# Mutating a nanobody against an EthD domain-containing protein

The target was an EthD domain-containing protein from Dothideomycetes.

Target sequence: MAGAQVIVAYPRNKDSTFNKEYYLSTHMPLVAKYWKKHGLKSYAVTELQADAPYSYSVVMEFESYEGWGAAGGDANTKEVMEDIKNFSNEHPVLLHGNVIGRETV

Starting nanobody, numbered sequentially along its chain: QWQLVESGGGLVQAGGSLRLSCTASGFTVRDSIIGWYRQTAGNEREWVAFIFRSGSTSYADSVKGRFTISRDNAKNTVYLQMNSLKPEDTAVYYCATFWSARRLSYSWGQGTPVTVSS

Predicted starting complex, target first:
């Protein structure tokens, strides 16, 4: 089972703000709490280099693409989406897809 | 002013077919991820299908081969063609979006009931 990745990236603009302590201590634990039952296995948060067009990103690993679909239908997902204003003043971009290769080197 | 309206539900016998429609206003379906979900009484909403901005589709295992999601960008409408219907497909069907190129949003239609009799 190849799994799925969901990537969220927050744009970097002149007036962008991002509260990384809140994101790590509150927001992502909330996401994990609600989406674990839908196959969310792990996430990695990255503080991107200063010249990148995005400031922060998260890569979420799901057991399956169907699990990602089910997470969208969770009644608690509204709370996740509404929480974004508590750490960012940007509208994030969403990338998602099936994993077609995975190796440890 | 962001709205989704489902239609096309009804009563159908097992083995039959039904086509649901989801018409959007206030945003364009081409620029959005649109999903179909269904719900039976006392249960959480179950994901059925997505159509993505590229036109790619994805389906829950329980409906693969029987249901087809499609869209007509000119009519700003997404369809769910349901074939070979089974009594376990009985539910209220909802369309939804929670990602749009214009705005991160969580929006659902009112639902359209589908009953599949044995």
């Amino acid at each position: 089972m190849a799994g799925a990745q969901v990537i969220v990236a927050y744009p970097r603009n002149k007036d962008s703000t991002f509260n990384k302590e809140y994101y790590l201590s509150t927001h992502m634990p909330l996401v994990a709490k609600y989406w674990k039952k839908h196959g969310l296995k792990s996430y990695a948060v990255t503080e991107l280099q200063a010249d990148a067009p995005y400031s922060y990103s998260v890569v979420m690993e799901f057991e399956s693409y169907e699990g990602w679909g089910a997470a969208g239908g969770d009644a608690n997902t509204k709370e996740v989406m509404e929480d974004i204003k508590n750490f960012s003043n940007e509208h994030p971009v969403l990338l998602h897809g099936n994993v077609i290769g995975r190796e440890t080197v | 002013q962001w709205q989704l309206v489902e239609s096309g539900g009804g009563l159908v016998q097992a083995g039959g077919s039904l086509r649901l429609s989801c018409t959007a206003s206030g945003f364009t379906v081409r620029d959005s991820i649109i999903g179909w979900y269904r719900q039976t009484a006392g249960n959480e909403r179950e994901w059925v299908a997505f159509i993505f901005r590229s036109g790619s589709t994805s389906y829950a295992d329980s409906v693969k081969g029987r249901f087809t999601i499609s869209r007509d960008n000119a009519k700003n409408t997404v369809y769910l063609q349901m074939n070979s219907l089974k009594p376990e497909d009985t539910a209220v069907y909802y369309c939804a979006t929670f990602w749009s190129a214009r705005r991160l949003s969580y929006s659902w239609g009112q639902g359209t009931p589908v009953t599949v009799s044995s």

All structures and binding effects described here were computed, and none was measured.

## W99M/Y106Q

The W99M/Y106Q variant was predicted to bind about as strongly as the starting design, which remained the baseline. In the binder's CDR3 loop, Trp99 had rested against target Met81 and Leu94, whereas methionine reached Val93 and Leu94. Binder Tyr106 had hydrogen-bonded to the target's Asp74 backbone and lain along Thr77 and Lys78. Glutamine kept that bond, added another to the Gly72 backbone and shifted its packing to Met81. Gains and losses apparently balanced.

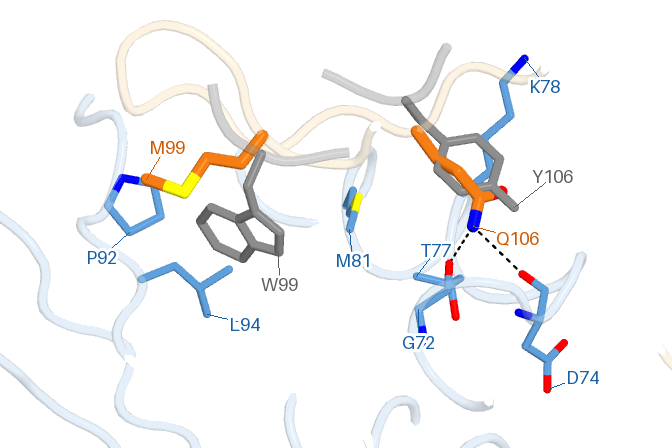
Y106Q and W99M near target Gly72, Asp74, Met81 and Leu94, with old side chains gray, new ones orange and target residues blue. These views use one predicted model apiece and draw its polar contacts as dashes; the text goes by what most predictions agree on, which may be fewer bonds.

## F52L/W99V/Y106S

What F52L/W99V/Y106S did was reduce predicted binding. Besides shrinking both CDR3 aromatics, it removed the CDR2 ring of Phe52, which had touched target Tyr65 and His96. The variant could not be placed reliably on the target, so a loss of buried surface was a plausible but unconfirmed explanation.

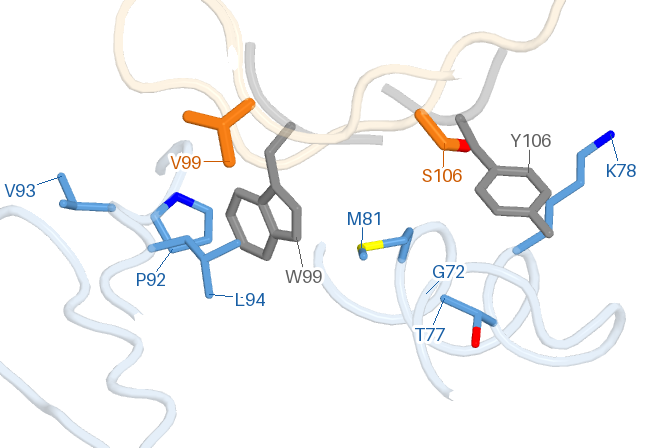
W99V and Y106S with target Thr77, Lys78, Met81 and Leu94.

## W99L/Y106W

If W99L/Y106W were made, binding would be expected to suffer. Leucine offered target Met81 and Leu94 less surface than tryptophan had, while the larger ring at binder position 106 may have fitted poorly beside target Thr77 and Lys78. No dependable complex emerged to distinguish these possibilities.

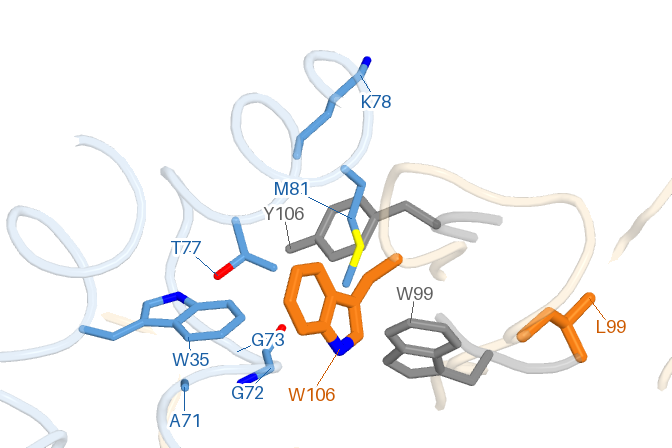
Y106W and W99L laid onto the baseline pose, near target Gly72, Thr77, Lys78 and Met81.

## F50Q/S58I

As for F50Q/S58I, the binder ended up binding worse in the prediction, with no well-defined position on the target. In CDR2, Phe50 had covered Tyr65 and Gly69 of a target helix, and Ser58 had also met Tyr65. Glycine leaves a helix surface open to a flat ring, which a polar amide may have replaced poorly. The branched isoleucine could also have crowded Tyr65.

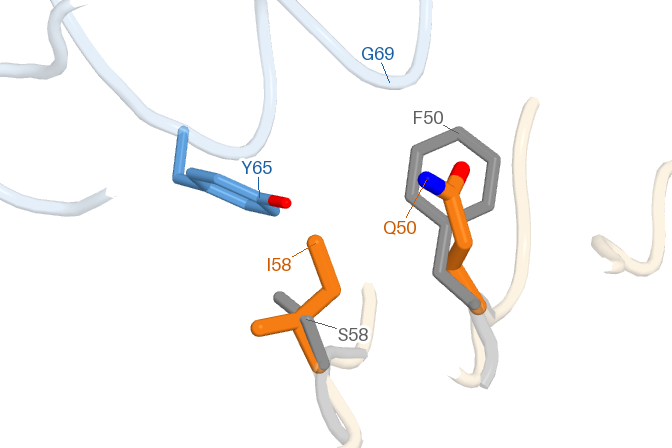
F50Q and S58I laid onto the baseline pose, beside target Tyr65 and Gly69.

## W99Y/A101K/Y106Q

Owing to W99Y/A101K/Y106Q, the modelled complex strengthened, and this variant became the baseline. Binder Tyr99 kept the contact with target Leu94 but gave up Met81. Binder Gln106 lost the tyrosine's packing but hydrogen-bonded to the target backbone at Gly72 as well as Asp74, a role suited to a flexible amide. Neither alanine nor lysine at 101 touched the target steadily. Since Y106Q had brought no net gain alongside W99M, the improvement seemed to depend on Tyr99, Lys101 or the combination.

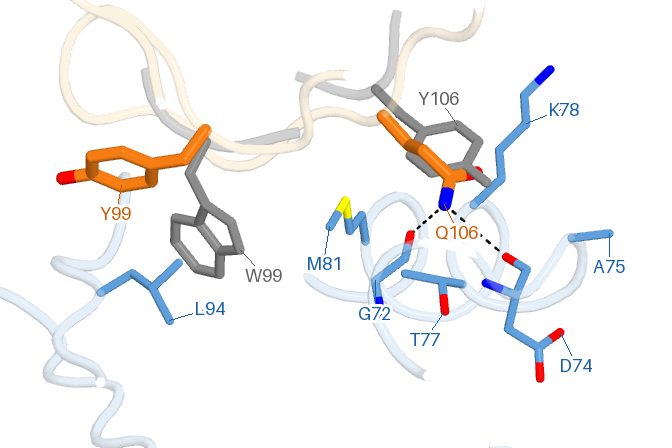
Y106Q and W99Y with target Gly72, Asp74, Met81 and Leu94.

## F50Q/F98V

The F50Q/F98V variant was predicted to bind far less strongly than the new baseline. Binder Phe98, in CDR3, had nestled against target Trp68, Gly72 and Met81, while Phe50 covered target Tyr65 and Gly69. The new contacts could not be established, but removing both rings probably stripped much of the nonpolar cover from this helical face.

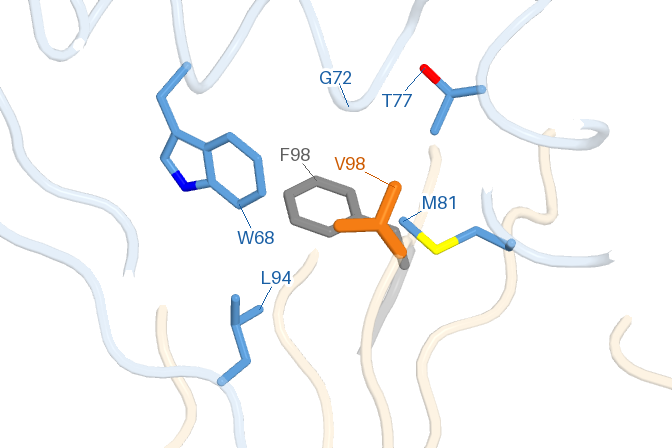
F98V among target Trp68, Gly72 and Met81.

## S58I/L104A/Q106R

The computed effect of S58I/L104A/Q106R was a sharp drop in binding, and no credible arrangement of the complex was found. Isoleucine added bulk beside target Tyr65, and alanine shortened the binder's Leu104, which had touched target Met81, Pro92 and Leu94. The longer, charged arginine may have failed to reproduce glutamine's bonds to the target's Gly72 and Asp74 backbone. No single mutation could be blamed.

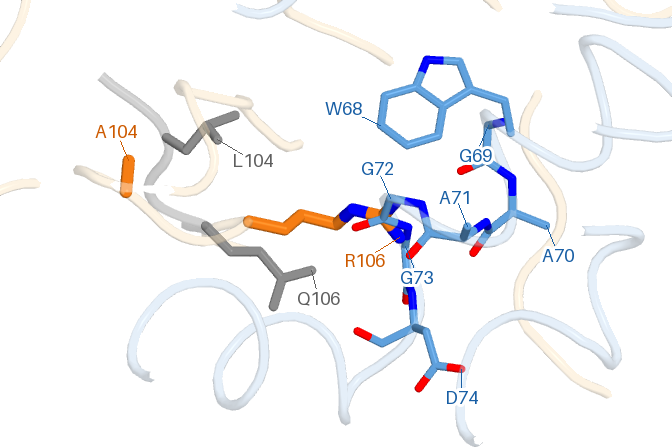
Q106R and L104A laid onto the baseline pose, with the target stretch from Trp68 to Asp74.

## L104N/S105Q

If L104N/S105Q were made, binding would be expected to be severely compromised. Asparagine put a polar amide where the binder's leucine had met target Met81, Pro92 and Leu94, and glutamine enlarged a serine that had only grazed Met81. The binding geometry was unresolved, but burying an amide among nonpolar side chains would plausibly have been costly.

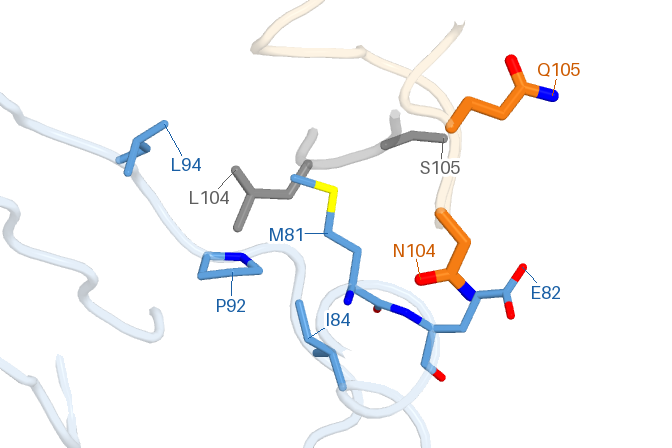
L104N and S105Q laid onto the baseline pose, near target Met81, Glu82, Pro92 and Leu94.

## Y99W/L104G

The predicted affinity conferred by Y99W/L104G trailed that of the baseline. Where binder Tyr99 had touched only target Leu94, tryptophan also reached Val8, Met81 and Pro92, taking over the patch vacated by binder Leu104. The new glycine formed a backbone-to-backbone hydrogen bond with target Glu82. Elsewhere, however, binder Ile33 in CDR1 lost target His96, and binder Phe52 lost target Tyr65. The local gains may have come at the expense of the wider fit.

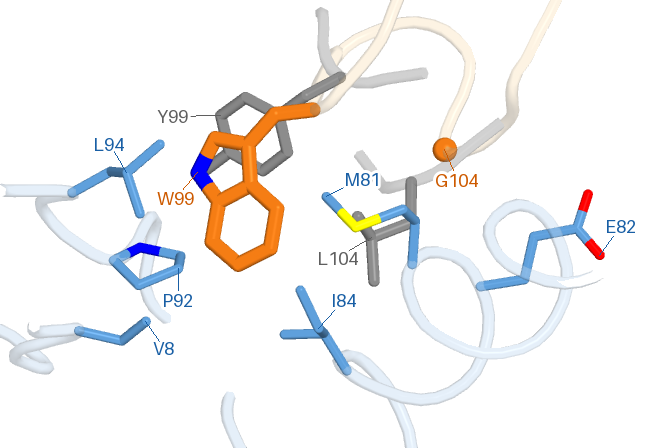
Y99W and L104G near target Val8, Met81, Glu82 and Leu94, with the baseline binder laid onto the new pose.

## F50Y/F98I/R102N

As for F50Y/F98I/R102N, predicted binding ended up far worse, without a trustworthy model of the contacts. Tyrosine added a hydroxyl near target Tyr65 and Gly69, and isoleucine replaced the flat ring against target Trp68, Gly72 and Met81. Binder Arg102 had only brushed target His91 and Pro92, which made the phenylalanine mutations the likelier causes, although neither was isolated.

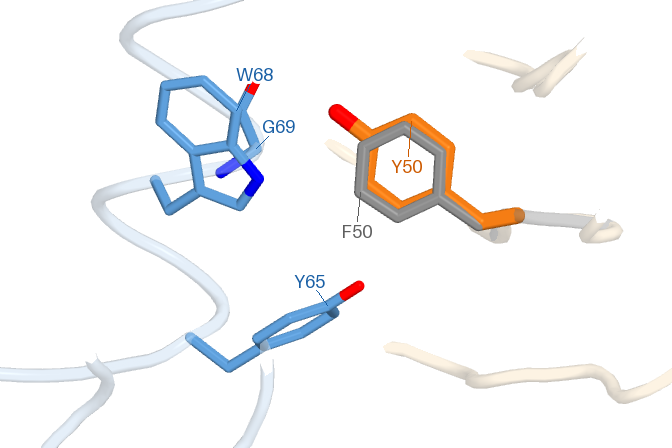
F50Y laid onto the baseline pose, beside target Tyr65, Trp68 and Gly69.

## F50I/L104Y/S105L

With F50I/L104Y/S105L, the modelled complex weakened greatly and its orientation became uncertain. The binder lost its Phe50 ring over target Tyr65 and Gly69, and gained bulk at two CDR3 positions near target Met81. Poorer helix packing, crowding around the loop, or both could have been responsible.

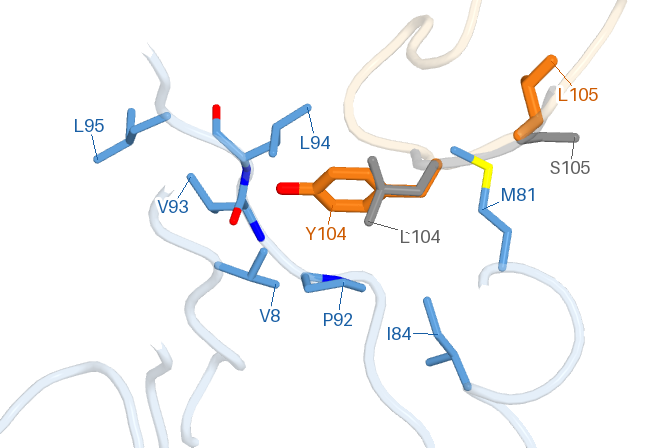
L104Y and S105L laid onto the baseline pose, near target Met81, Ile84, Pro92 and Leu94.

## S58L/R103H

The S58L/R103H variant was predicted to bind far less strongly and could not be positioned with confidence. Binder Arg103 had lain against target His91, which the shorter histidine might not have reached. Leucine at 58, like isoleucine before it, enlarged a small side chain facing target Tyr65. The recurring losses suggested limited room there, though other mutations had always been present.

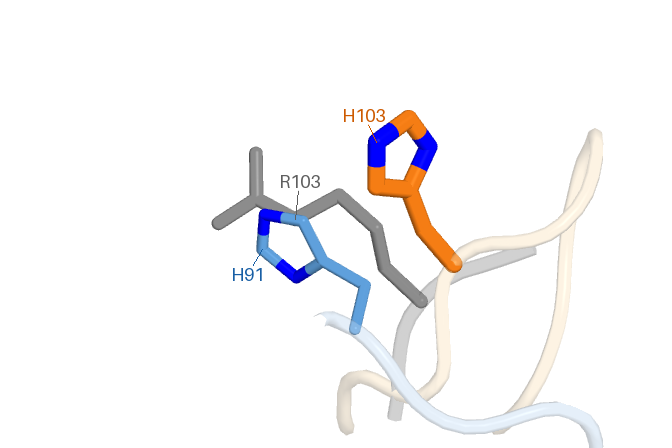
R103H beside target His91.

## F50A/F52L/R103K

What F50A/F52L/R103K did was lower the computed affinity. It removed both CDR2 rings, which together had spanned target Tyr65, Gly69 and His96, while lysine preserved the positive charge near target His91. Lost aromatic packing was a reasonable explanation, but there was no reliable structure to support it.

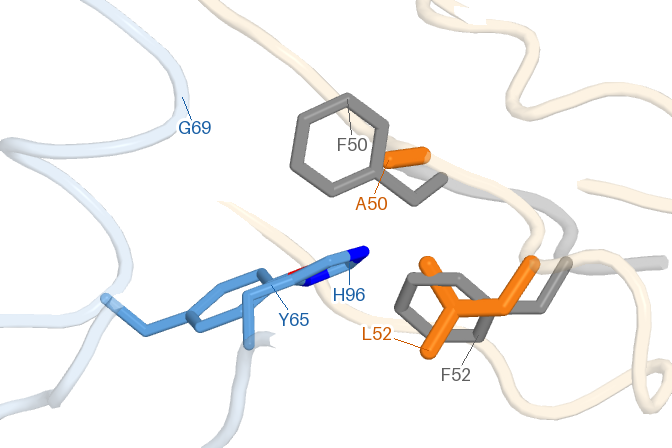
F52L and F50A with target Tyr65, Gly69 and His96.

## F98D/Y99W/R103L

If F98D/Y99W/R103L were made, binding would be expected to fall steeply. Aspartate brought a charge to the nonpolar site formed by target Trp68, Gly72 and Met81, where shedding its water would probably have been expensive. The larger ring near target Leu94 and the loss of arginine beside target His91 may also have contributed, as the model settled on no clear binding mode.

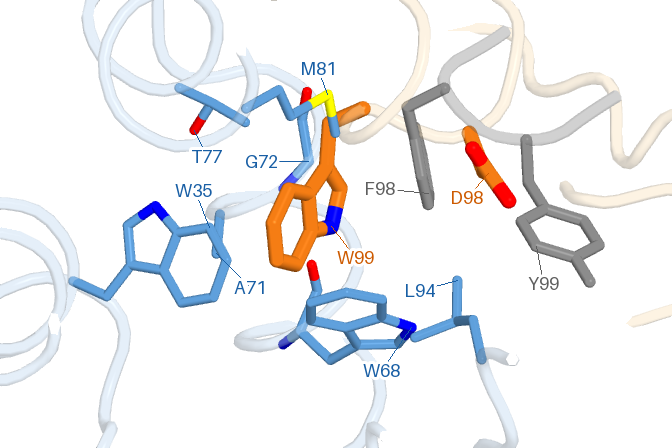
Y99W and F98D laid onto the baseline pose, near target Trp68, Gly72, Met81 and Leu94.

## S58A/L104A

The predicted affinity conferred by S58A/L104A far exceeded that of the baseline, and both mutations were carried forward. Binder Ala58 kept the contact with target Tyr65, now without a hydroxyl. Binder Ala104 still touched target Met81 but released Pro92 and Leu94.

Neighbouring CDR3 contacts changed too. Binder Tyr99 gained packing against target His91 and a hydrogen bond to the Pro92 backbone, and the backbone of binder Ser100 bonded to His91, while binder Arg103 lost its packing there. Trimming the leucine may have let CDR3 settle against this target loop. L104A had earlier fared badly with S58I and Q106R, so its context evidently mattered, and the gain belonged to the pair.

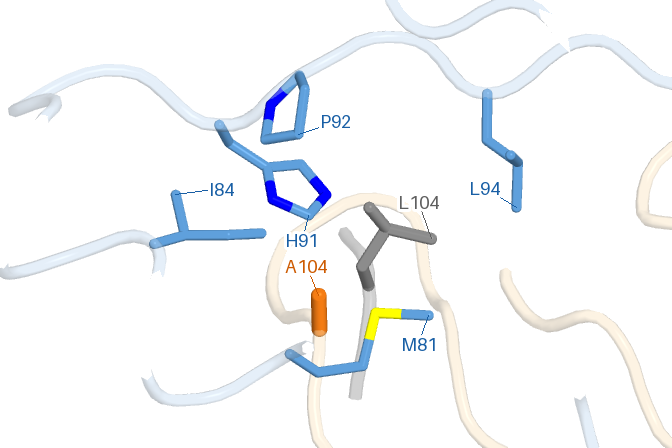
L104A with target Met81, His91, Pro92 and Leu94.

## Y99W/S105A

As for Y99W/S105A, the binder was predicted to bind worse than the updated baseline. Tryptophan retained target His91 and Leu94 and added packing against Met81 and Pro92, but lost tyrosine's hydrogen bond to the Pro92 backbone. Binder Ser105, which by now touched and hydrogen-bonded to target Glu82, became an alanine that merely skimmed Met81. Extra nonpolar contact apparently did not repay the lost polar bonds.

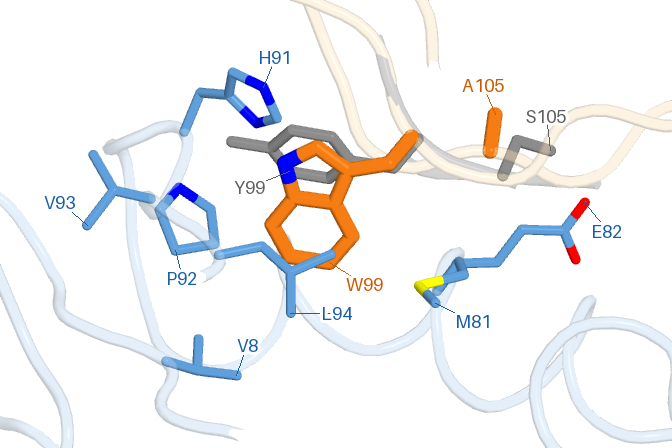
Y99W and S105A with target Met81, Glu82, His91, Pro92 and Leu94.

## A58W/S105E

Owing to A58W/S105E, the modelled complex weakened greatly and lost its defined geometry. Tryptophan placed a very large side chain where alanine had sufficed against target Tyr65, and glutamate replaced the hydrogen-bond partner of target Glu82 with a like charge. Crowding and repulsion were both plausible causes.

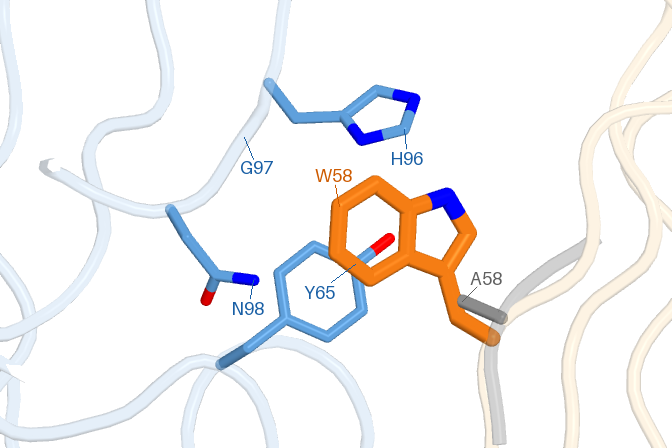
A58W with target Tyr65, His96, Gly97 and Asn98.

## F52T/R102D

The F52T/R102D variant was predicted to bind more strongly and became the baseline. Binder Phe52, which by this stage leaned only on target His96, gave way to a threonine that scarcely reached it. Aspartate at 102, like arginine, made only glancing contact with target His91. Meanwhile, binder Phe50 gained packing against target Trp68. A smaller neighbour may have let that ring seat better, but a contribution from the charge reversal could not be excluded.

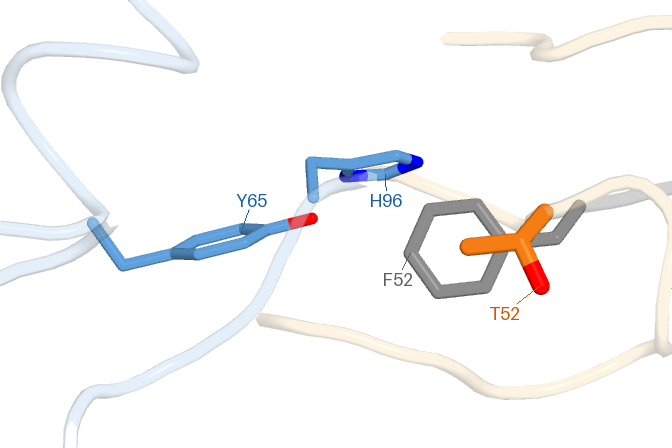
F52T beside target Tyr65 and His96.

## The resulting design

The best design carried F52T/S58A/W99Y/A101K/R102D/L104A/Y106Q. It was predicted to bind far better than the starting nanobody, and its interface was modelled with confidence.

Final sequence: QWQLVESGGGLVQAGGSLRLSCTASGFTVRDSIIGWYRQTAGNEREWVAFITRSGSTAYADSVKGRFTISRDNAKNTVYLQMNSLKPEDTAVYYCATFYSKDRASQSWGQGTPVTVSS

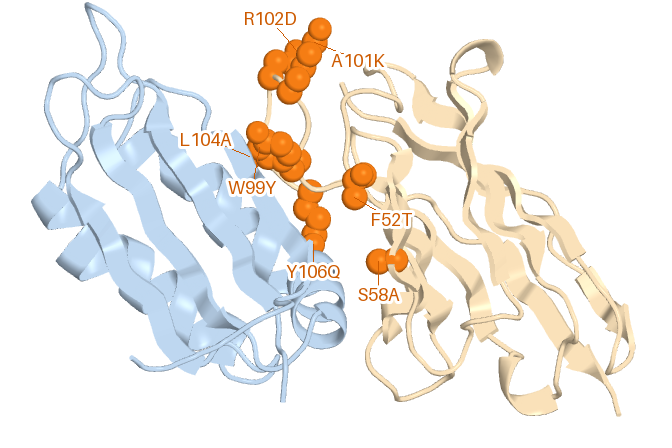
The whole final complex, with the target pale blue, the binder pale orange and side chains that differ from the start as orange spheres.

## What this target wanted from a binder

The predictions favored flat, nonpolar rings over the target's helical face: binder Phe50 on Tyr65, Trp68 and Gly69, and binder Phe98 on Trp68, Gly72 and Met81. Every variant that replaced either did worse, though always with other mutations present. Framework Tyr37, Trp47 and Trp108 extended this cover, binder Glu44 formed a salt bridge with target Lys37, and binder Ile33 met target His96, but none of these was varied.

Around that core, the predictions favored hydrogen-bonding side chains in CDR3: Tyr99 for the target backbone at Pro92 and Leu94, Ser105 for target Glu82, and Gln106 for the target backbone at Gly72 and Asp74. The CDR3 backbone itself held target His91. Small residues completed the fit, with alanines at binder positions 58 and 104, and threonine at 52 alongside Asp102.

The combinations to avoid included bulk at binder position 58, an amide or large ring at 104, and negative charge at 98 or 105. Restoring tryptophan at 99 never accompanied a gain, even when it touched more of the target. A larger contact at one position appeared to matter less than letting the neighbouring rings and hydrogen bonds fit together.